A tyrosine flanked by two more tyrosines stands out on a strand of the target, a PqqD family protein. That strand, together with nearby loops and a helix, forms the site facing an antibody Fv. Every structure and binding verdict here comes from computation, and none has been checked by experiment.

Target: MNRQQRYHIPDYVLFQQLENETVLLNLEDGYYYGLDDLGTRIWQMLKQGDSLGECLEWILENYEVSPEQAEKDLEALIRHMTEKGLIEPAGS

Starting antibody: VH: QVKLVESGGGVVQPGRSLRLSCEASGFTYSLNPMHWVRQAPGKGLEWVAVITFVGEKKYYADSVKGRFTISRDNSKNTVFMQMDSLRAEDTAVYYCHRIDYYLGRTFHYWGQGTLVTVSS VL: DIQMTQSPSTLSASVGDRVTITCRASQSIIDDLAWYQQKAGKAPKLLIYKGSSLESGVPSRFSGSGSETDFTLTISSLQPDDVATYYCQQDRSKSLTFGQGTKVEIK

Computed backbone of the complex, before any changes:
């Protein structure tokens, strides 16, 4: 995992914050995407410019999970969001 | 709790029209795209059409372009498919189908289907 | 549209045999692939989503593997209840295209 990698939210991705979850709308595919509490926090961190390393540190500080599992889960989340066009690597 | 219900199938002559309905209920994410998928007797599954609710984009398989029109009602719980200029090869069970995305998981939903028979 | 090519079209095997079905996408779908089982007169039943994730309630003898363009459904030990037609489906694009189907029979 490139811990220095940052992301931005494309203009075609809209959001609505409900109590403790986020619903993302991708205007290009027309799908709503649900995020749970963890996914919502990570999305908020990415939106404000935090790196993957900073996201990983937050997970390790706030969840009882091994560093290896946290990295694997974060990578899977990022891969899913990227492949659905919900985030893009910064500088690409 | 989550439910997709198709209706409007029947027996019609070639060249005639039918209108199918799909009513969705119990879904947490109200306005995800809705698809029609059909299966001719003894044949495989064929994707037919999709409507997005936001942006109201419509896409069709080549086999039905110009003859079928997908739409939705104002409540957004019901999707329709107007089928004009029906042909014998349109004989199939028509399913309402939807995929919802929730972090790390996909959810696949099917109705029970409605039979359309096009014959002389 | 993304074309899905499924093989074989029919397959006969004995109870207890390991069975594999393949699906090839005309372009990368990463892991946006589902496997369905369909018995006569019924709607398709989801077995596998995201290429390899087992749906709740599906027997563990079913597994999915592969990524990008080449995917495999495996039944580790064929049972009589597994006689059905199997389909792959991609959900990468807005058109949810399917493979042609594989009819599995007991010989």
């Amino acid at each position: 995992m490139n811990r220095q990698q940052r992301y931005h939210i494309p203009d075609y991705v809209l959001f609505q914050q409900l109590e403790n979850e986020t619903v993302l709308l991708n205007l290009e595919d027309g799908y709503y995407y649900g995020l749970d509490d963890l996914g919502t926090r990570i999305w908020q961190m990415l939106k404000q410019g935090d790196s993957l390393g900073e996201c990983l540190e937050w997970i390790l500080e706030n969840y009882e999970v091994s560093p290896e599992q946290a990295e694997k889960d974060l990578e899977a989340l990022i891969r899913h969001m990227t492949e659905k066009g919900l985030i893009e690597p910064a500088g690409s | 709790q989550v439910k997709l219900v198709e209706s409007g199938g029947g027996v019609v002559q070639p060249g005639r029209s039918l209108r199918l309905s799909c009513e969705a209920s119990g879904f947490t994410y109200s306005l995800n795209p809705m698809h029609w998928v059909r299966q001719a007797p003894g044949k495989g599954l064929e994707w037919v059409a999709v409507i997005t609710f936001v942006g109201e984009k419509k896409y069709y398989a080549d086999s039905v372009k110009g003859r079928f029109t997908i739409s939705r009602d104002n409540s957004k719980n019901t999707v329709f498919m107007q089928m004009d200029s029906l042909r014998a090869e349109d004989t199939a069970v028509y399913y309402c189908h939807r995929i919802d995305y929730y972090l790390g998981r996909t959810f696949h939903y099917w109705g029970q289907g409605t039979l359309v028979t096009v014959s002389s | 549209d993304i074309q899905m090519t499924q093989s074989p079209s029919t397959l006969s095997a004995s109870v207890g045999d390991r069975v594999t079905i393949t699906c090839r996408a005309s372009q990368s779908i990463i892991d946006d692939l589902a496997w369905y089982q369909q018995k006569a007169g019924k709607a398709p039943k989801l077995l596998i989503y995201k290429g390899s994730s087992l749906e709740s309630g599906v027997p563990s003898r079913f597994s999915g593997s592969g990524s990008e363009t080449d995917f495999t459904l495996t039944i580790s030990s064929l049972q009589p209840d597994d006689v059905a037609t199997y389909y792959c489906q991609q959900d990468r694009s807005k058109s949810l295209t399917f493979g042609q189907g594989t009819k599995v029979e007991i010989k």

Residues are numbered sequentially along each chain, not by an antibody convention. Each mutant is compared with the template, the best design so far, which at first is the starting antibody.

What does heavy-chain Y101L do?

Prediction: Affinity is lower. In the template, this CDR-H3 tyrosine lies against the target's Tyr31, Tyr33 and Lys84, and its backbone hydrogen-bonds to that of Gly34. The mutant cannot be placed reliably, but leucine probably lacks the reach and flat surface to cover the same patch.

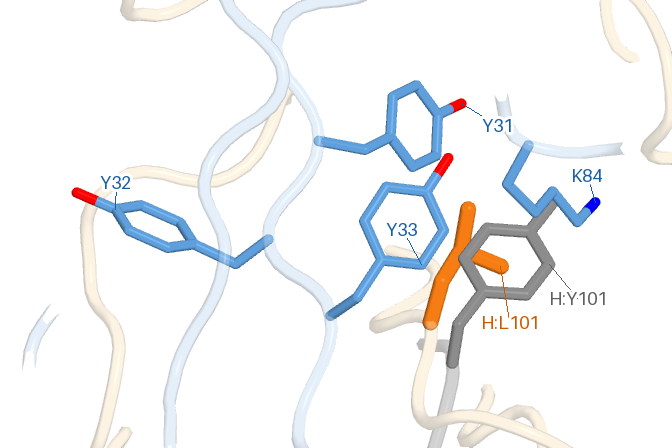
Heavy-chain Y101L near target Tyr31, Tyr33 and Lys84, with the old side chain gray, the new one orange and target residues blue. Each close-up shows one of several predicted models, with close polar atoms joined by dashes; the description keeps to bonds found in a majority of the models.

How does heavy-chain H35L+I99T fare?

Prediction: It binds worse. His35 in CDR-H1 hydrogen-bonds to the target's Tyr31, which Ile99 in CDR-H3 only grazes. A leucine side chain cannot make that bond, though with two mutations and an uncertain pose the cause stays open.

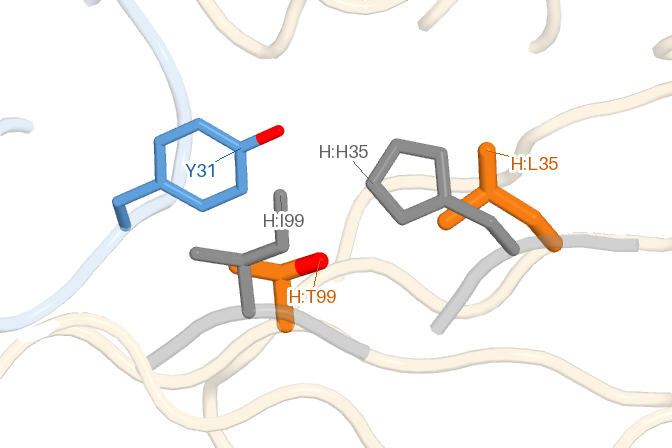
Heavy-chain H35L+I99T beside target Tyr31.

What follows from heavy-chain N32R+L103S?

Prediction: The pair is harmful. Asn32 in CDR-H1 rests against the target's Tyr32 and hydrogen-bonds to its backbone, while Leu103 in CDR-H3 contacts the target's Leu35 and Leu77. Arginine may be too long for that bond and serine offers less hydrophobic surface, but no dependable pose separates these effects.

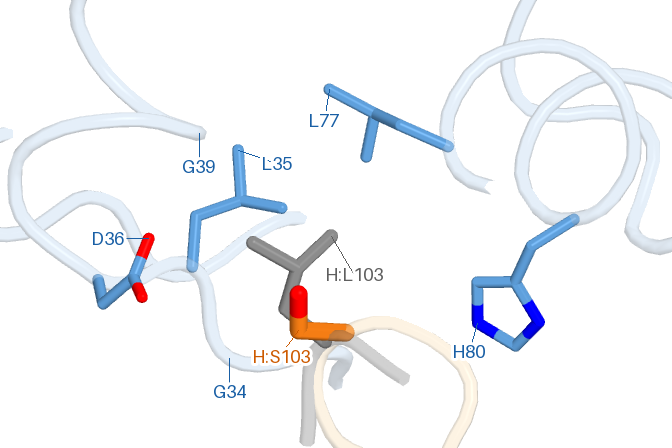
Heavy-chain L103S, laid onto the template's pose, near target Gly34, Leu35 and Leu77.

What about heavy-chain N32W+Y102E?

Prediction: Affinity is much lower, and the pose is unresolved. Tryptophan puts a bulky ring where a small amide met the target's backbone. Tyr102 in CDR-H3 covers the target's Gly34, Leu35 and Asp36, so glutamate there could also be repelled by Asp36.

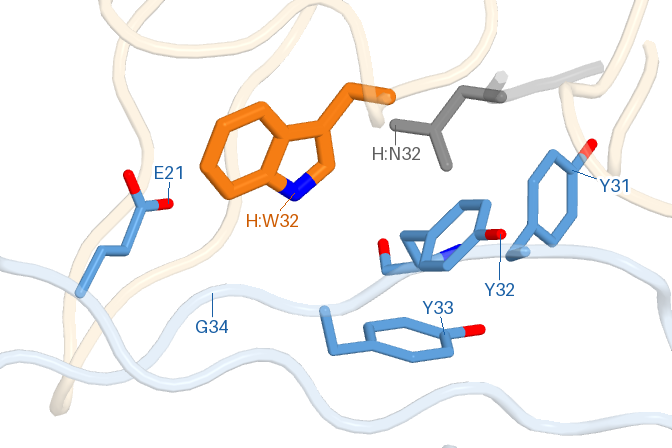
Heavy-chain N32W near target Tyr31, Tyr32 and Tyr33.

What happens with heavy-chain Y101H+Y102F?

Prediction: The mutant binds worse. Both positions keep a ring, but the one facing the target's Tyr31 and Tyr33 shrinks, and the one facing Asp36 loses its hydroxyl. With no trustworthy pose, we can only infer that aromatic character alone is not enough.

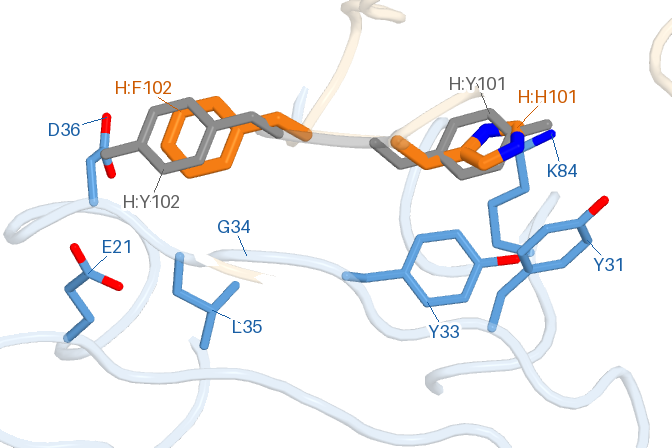
Heavy-chain Y101H+Y102F near target Tyr31, Tyr33, Asp36 and Lys84.

How does heavy-chain N32F+Y101V compare?

Prediction: Affinity falls. Phenylalanine has no side-chain group to bond with the backbone of the target's Tyr32, and valine is much shorter than the tyrosine that reached the target's Lys84. Either could matter, as the mutant's placement is uncertain.

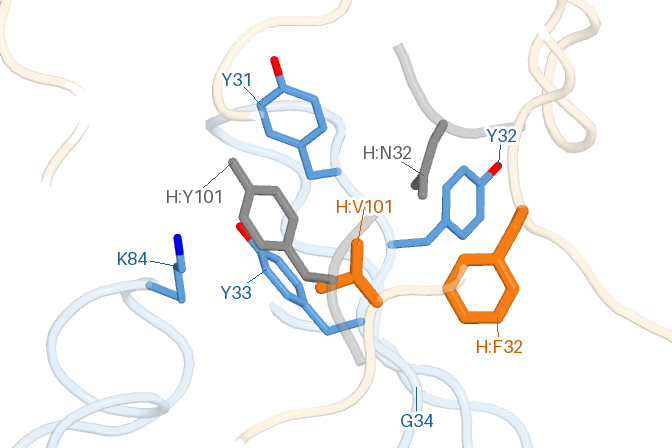
Heavy-chain N32F+Y101V near target Tyr31, Tyr32, Tyr33 and Lys84.

What is the effect of heavy-chain Y29H+Y101Q+Y102L?

Prediction: The combination is harmful. It replaces the CDR-H1 tyrosine touching the target's Val23 along with both CDR-H3 tyrosines flanking Gly34. Lost ring surface is a plausible cause, although the new contacts cannot be modelled with confidence.

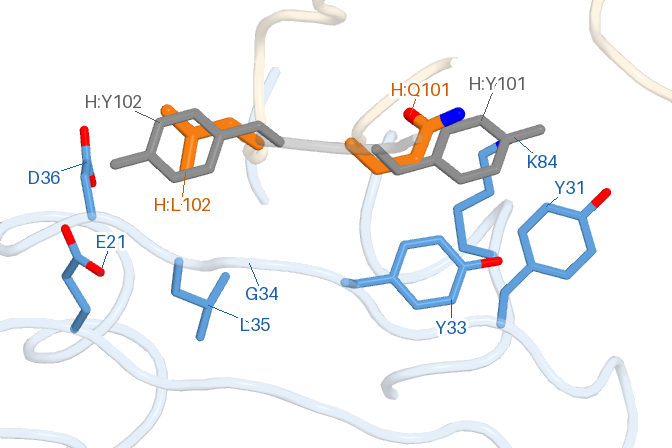
Heavy-chain Y101Q+Y102L near target Tyr31, Tyr33, Gly34 and Asp36.

What does heavy-chain L103G do?

Prediction: Affinity is higher, and this mutant becomes the template. Glycine gives up leucine's contacts with the target's Leu35 and Leu77 but keeps the backbone hydrogen bond to Gly34. Heavy-chain Tyr101 now reaches the target's His80, and heavy-chain Tyr102 touches and hydrogen-bonds to its Glu21. Removing the leucine may let the loop settle differently, to its neighbours' benefit.

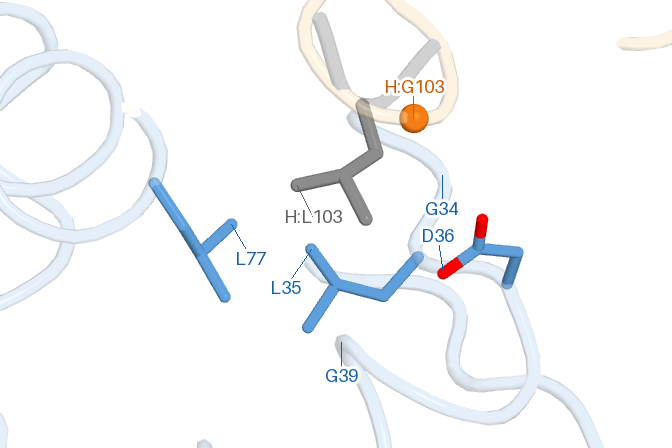
Heavy-chain L103G near target Gly34, Leu35 and Leu77.

How does heavy-chain G55K+H108L fare together with light-chain I30Y?

Prediction: The set is harmless, leaving affinity about the same, and is not kept. Neither heavy-chain position contacts the target steadily before or after. In CDR-L1, tyrosine leans on the target's Glu83 as isoleucine did. Heavy-chain Thr52 and Tyr101 lose touch with the target's Gly30 and His80, respectively, and light-chain Lys50 loses its salt bridge to Glu83, at no evident net cost.

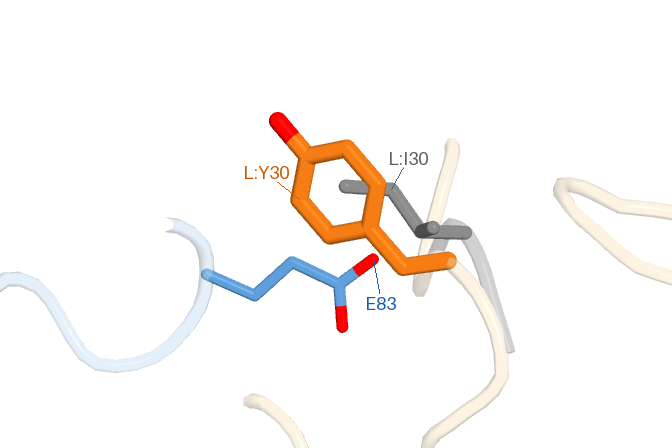
Light-chain I30Y beside target Glu83.

What about heavy-chain G55K alone?

Prediction: It binds worse. The new CDR-H2 lysine only brushes the target's Leu27 and Glu28, forming no salt bridge. Meanwhile heavy-chain Thr52 leaves the target's Gly30, and light-chain Asp91 loses a salt bridge to Lys84. In this template, the lysine seems to disturb more than it adds.

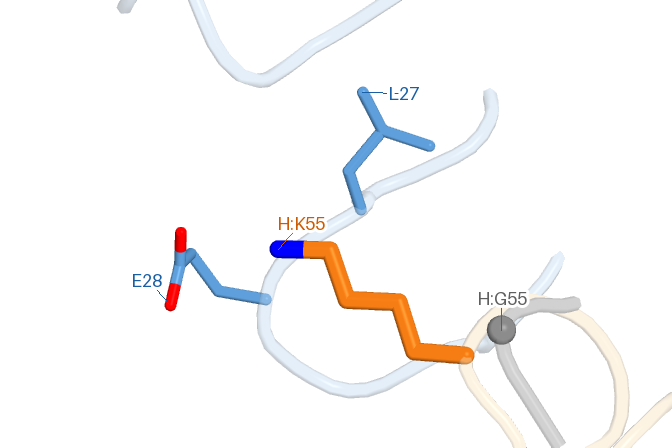
Heavy-chain G55K near target Leu27 and Glu28.

What comes of heavy-chain N32V+Y102S?

Prediction: The pair is very harmful, and no reliable pose emerges. Valine cannot reproduce asparagine's bond to the backbone of the target's Tyr32. Serine keeps a hydroxyl but is probably too short to reach the target's Glu21 or cover Gly34 and Asp36 as tyrosine does.

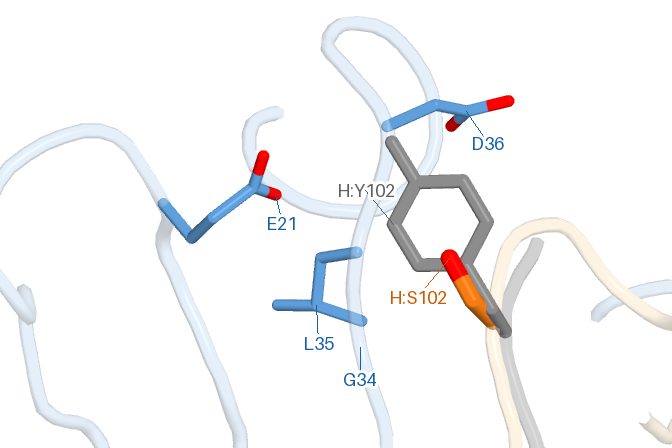
Heavy-chain Y102S near target Glu21, Gly34 and Asp36.

How does heavy-chain L31Y+G103R compare?

Prediction: Affinity is far lower. Leu31 in CDR-H1 only skims the target's Gly30 and Tyr32, and Gly103 bonds to the target's Gly34 through its backbone. Both replacements add bulk, but without a settled pose neither can be singled out.

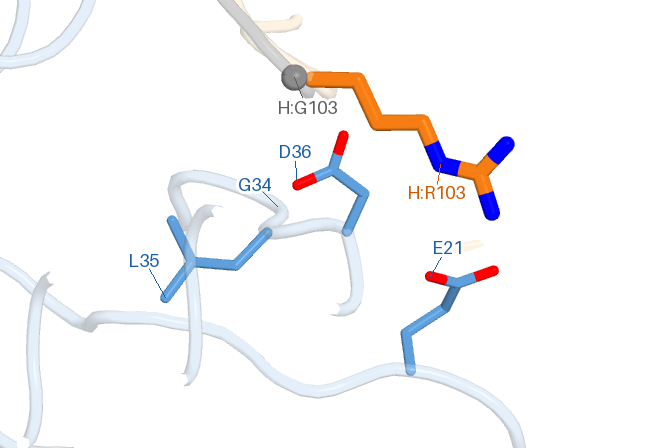
Heavy-chain G103R near target Glu21, Gly34 and Asp36.

What does heavy-chain H108L do alone?

Prediction: The mutant binds worse. This CDR-H3 position makes no lasting target contact with either side chain, so the effect is presumably indirect. Heavy-chain Phe53 gains contact with the target's Tyr32, but heavy-chain Thr52 and Tyr102 stop resting on Gly30 and Glu21, respectively. The salt bridge from light-chain Asp91 to the target's Lys84 also goes.

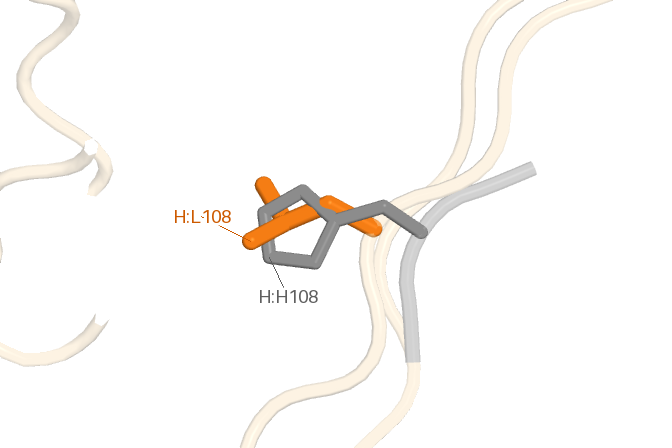
Heavy-chain H108L, with no target residue close enough to draw.

What happens with heavy-chain T52I+G55K+G104L?

Prediction: The combination is helpful and becomes the template. Gly104 in CDR-H3 hardly reached the target's His80, whereas leucine nestles against Ala76, Leu77 and His80, a largely hydrophobic helical patch. Heavy-chain Gly103 gains a backbone hydrogen bond to His80, and heavy-chain Tyr102 regains the target's Leu35. In CDR-H2, Ile52 touches the target's Gly30 as threonine did, and Lys55 grazes Leu27. Leu104 is the likeliest contributor, though it is not tested alone.

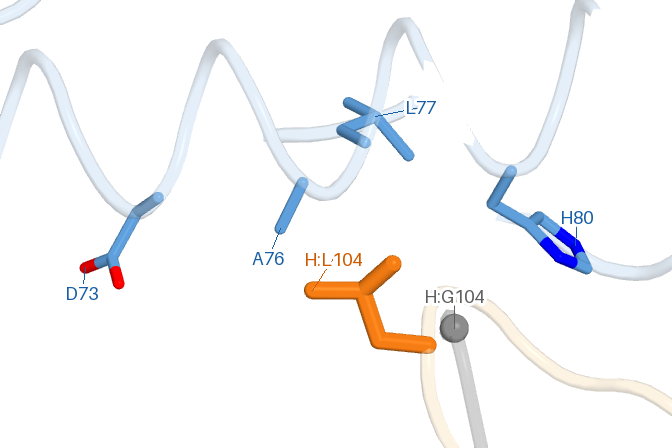
Heavy-chain G104L near target Ala76, Leu77 and His80.

What about heavy-chain N32L+K57L?

Prediction: Binding is much worse, with the pose in doubt. Lys57 in CDR-H2 has no steady hold on the target, so suspicion falls on position 32. Leucine resembles asparagine in size but lacks the amide that bonds to the backbone of the target's Tyr32.

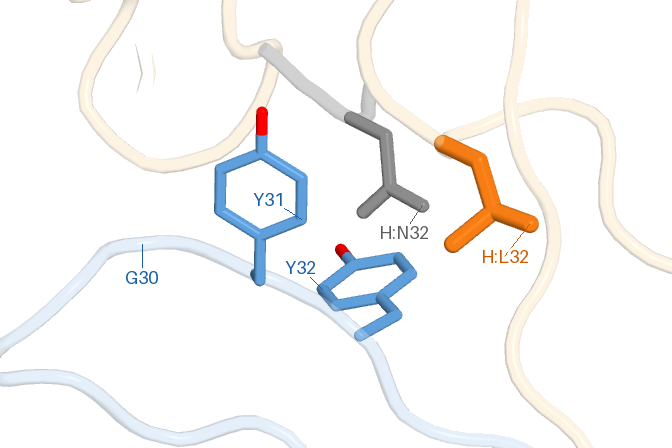
Heavy-chain N32L near target Gly30, Tyr31 and Tyr32.

How does heavy-chain G103K fare?

Prediction: Affinity is essentially unchanged, and the template keeps glycine. Lysine preserves the backbone bonds to the target's Gly34 and His80 and adds a salt bridge to Asp36. However, heavy-chain Tyr102 leaves the target's Leu35, and light-chain Asp91 loses its hydrogen bond and salt bridge to Lys84. A long side chain can fit here, but its gains appear to be offset.

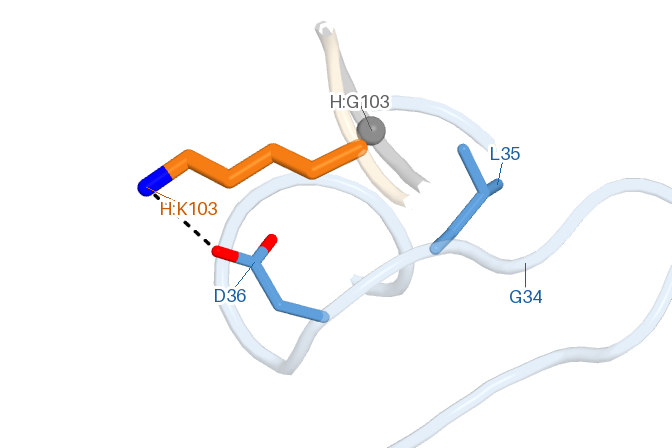
Heavy-chain G103K near target Gly34, Leu35 and Asp36.

What follows from heavy-chain L31D with light-chain K94N?

Prediction: The mutant binds far better and becomes the template. Aspartate sits against the target's Tyr32 as leucine did, and position 94 in CDR-L3 has no steady target contact either way. Heavy-chain His35 even loses its bond to the target's Tyr31, and light-chain Asp91 its links to Lys84. The contacts do not explain the gain, and neither mutation can be credited separately.

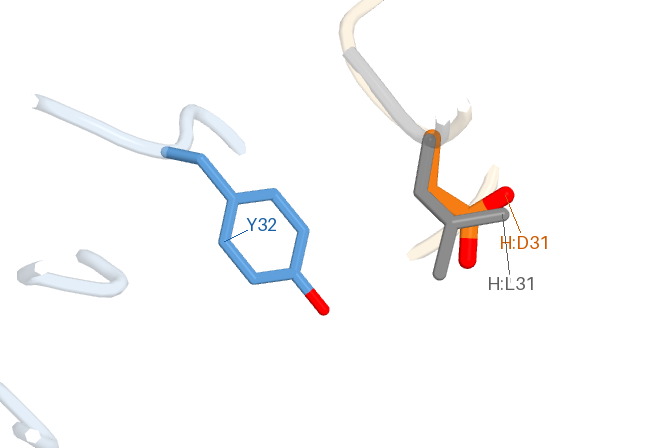
Heavy-chain L31D beside target Tyr32.

What does heavy-chain H108L do with light-chain I30Y?

Prediction: Affinity is higher, and both mutations are kept. Light-chain Tyr30 takes over isoleucine's contact with the target's Glu83, while heavy-chain Leu108 stays off the target. Heavy-chain Asn32 gains contact with the target's Tyr31, and heavy-chain Ile52 leaves Gly30. Light-chain Asp32 no longer sits close to the like-charged Glu83, which may help, although light-chain Lys50 loses its salt bridge there. Since H108L alone was predicted to harm an earlier template, context seems to matter.

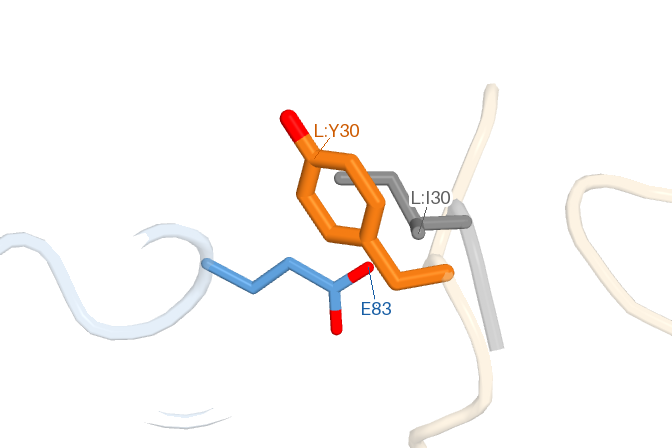
Light-chain I30Y next to target Glu83.

The best design overall carries heavy-chain L31D+T52I+G55K+L103G+G104L+H108L and light-chain I30Y+K94N. It has a confidently modelled interface and is predicted to bind far better than the starting antibody.

Final antibody: VH: QVKLVESGGGVVQPGRSLRLSCEASGFTYSDNPMHWVRQAPGKGLEWVAVIIFVKEKKYYADSVKGRFTISRDNSKNTVFMQMDSLRAEDTAVYYCHRIDYYGLRTFLYWGQGTLVTVSS VL: DIQMTQSPSTLSASVGDRVTITCRASQSIYDDLAWYQQKAGKAPKLLIYKGSSLESGVPSRFSGSGSETDFTLTISSLQPDDVATYYCQQDRSNSLTFGQGTKVEIK

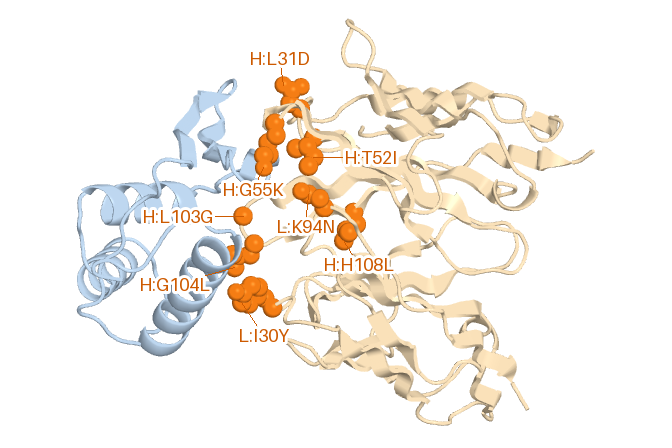
The whole final complex, with the target pale blue, the antibody pale orange and side chains that differ from the start as orange spheres.

The predictions favor a binder that grips the target's strand from Tyr31 to Gly34. Heavy-chain Tyr101 supplies a broad ring against Tyr31, Tyr33 and Lys84, and Tyr102 another across Glu21 and Gly34 to Asp36. Heavy-chain positions 101 and 103 pair with Gly34 through their backbones, with glycine preferred to leucine at 103 and lysine tolerated. Heavy-chain position 32 appears to need asparagine's small amide for the backbone of the target's Tyr32.

Around this core, the favored design sets hydrophobic heavy-chain Leu104 against the target's Ala76, Leu77 and His80. Heavy-chain Tyr29 and Val54 cover the target's Val23 and Leu25, and heavy-chain Lys55 now hydrogen-bonds to the backbone of Glu28. Light-chain Tyr30 rests on the target's Glu83, and light-chain Asp32 pairs with Lys84.

The predictions argue against replacing heavy-chain Asn32, Tyr101 or Tyr102: every mutant that does so is predicted to bind worse, although only Y101L is tested alone. They also caution against judging a mutation by a new salt bridge, or by its effect in a single template.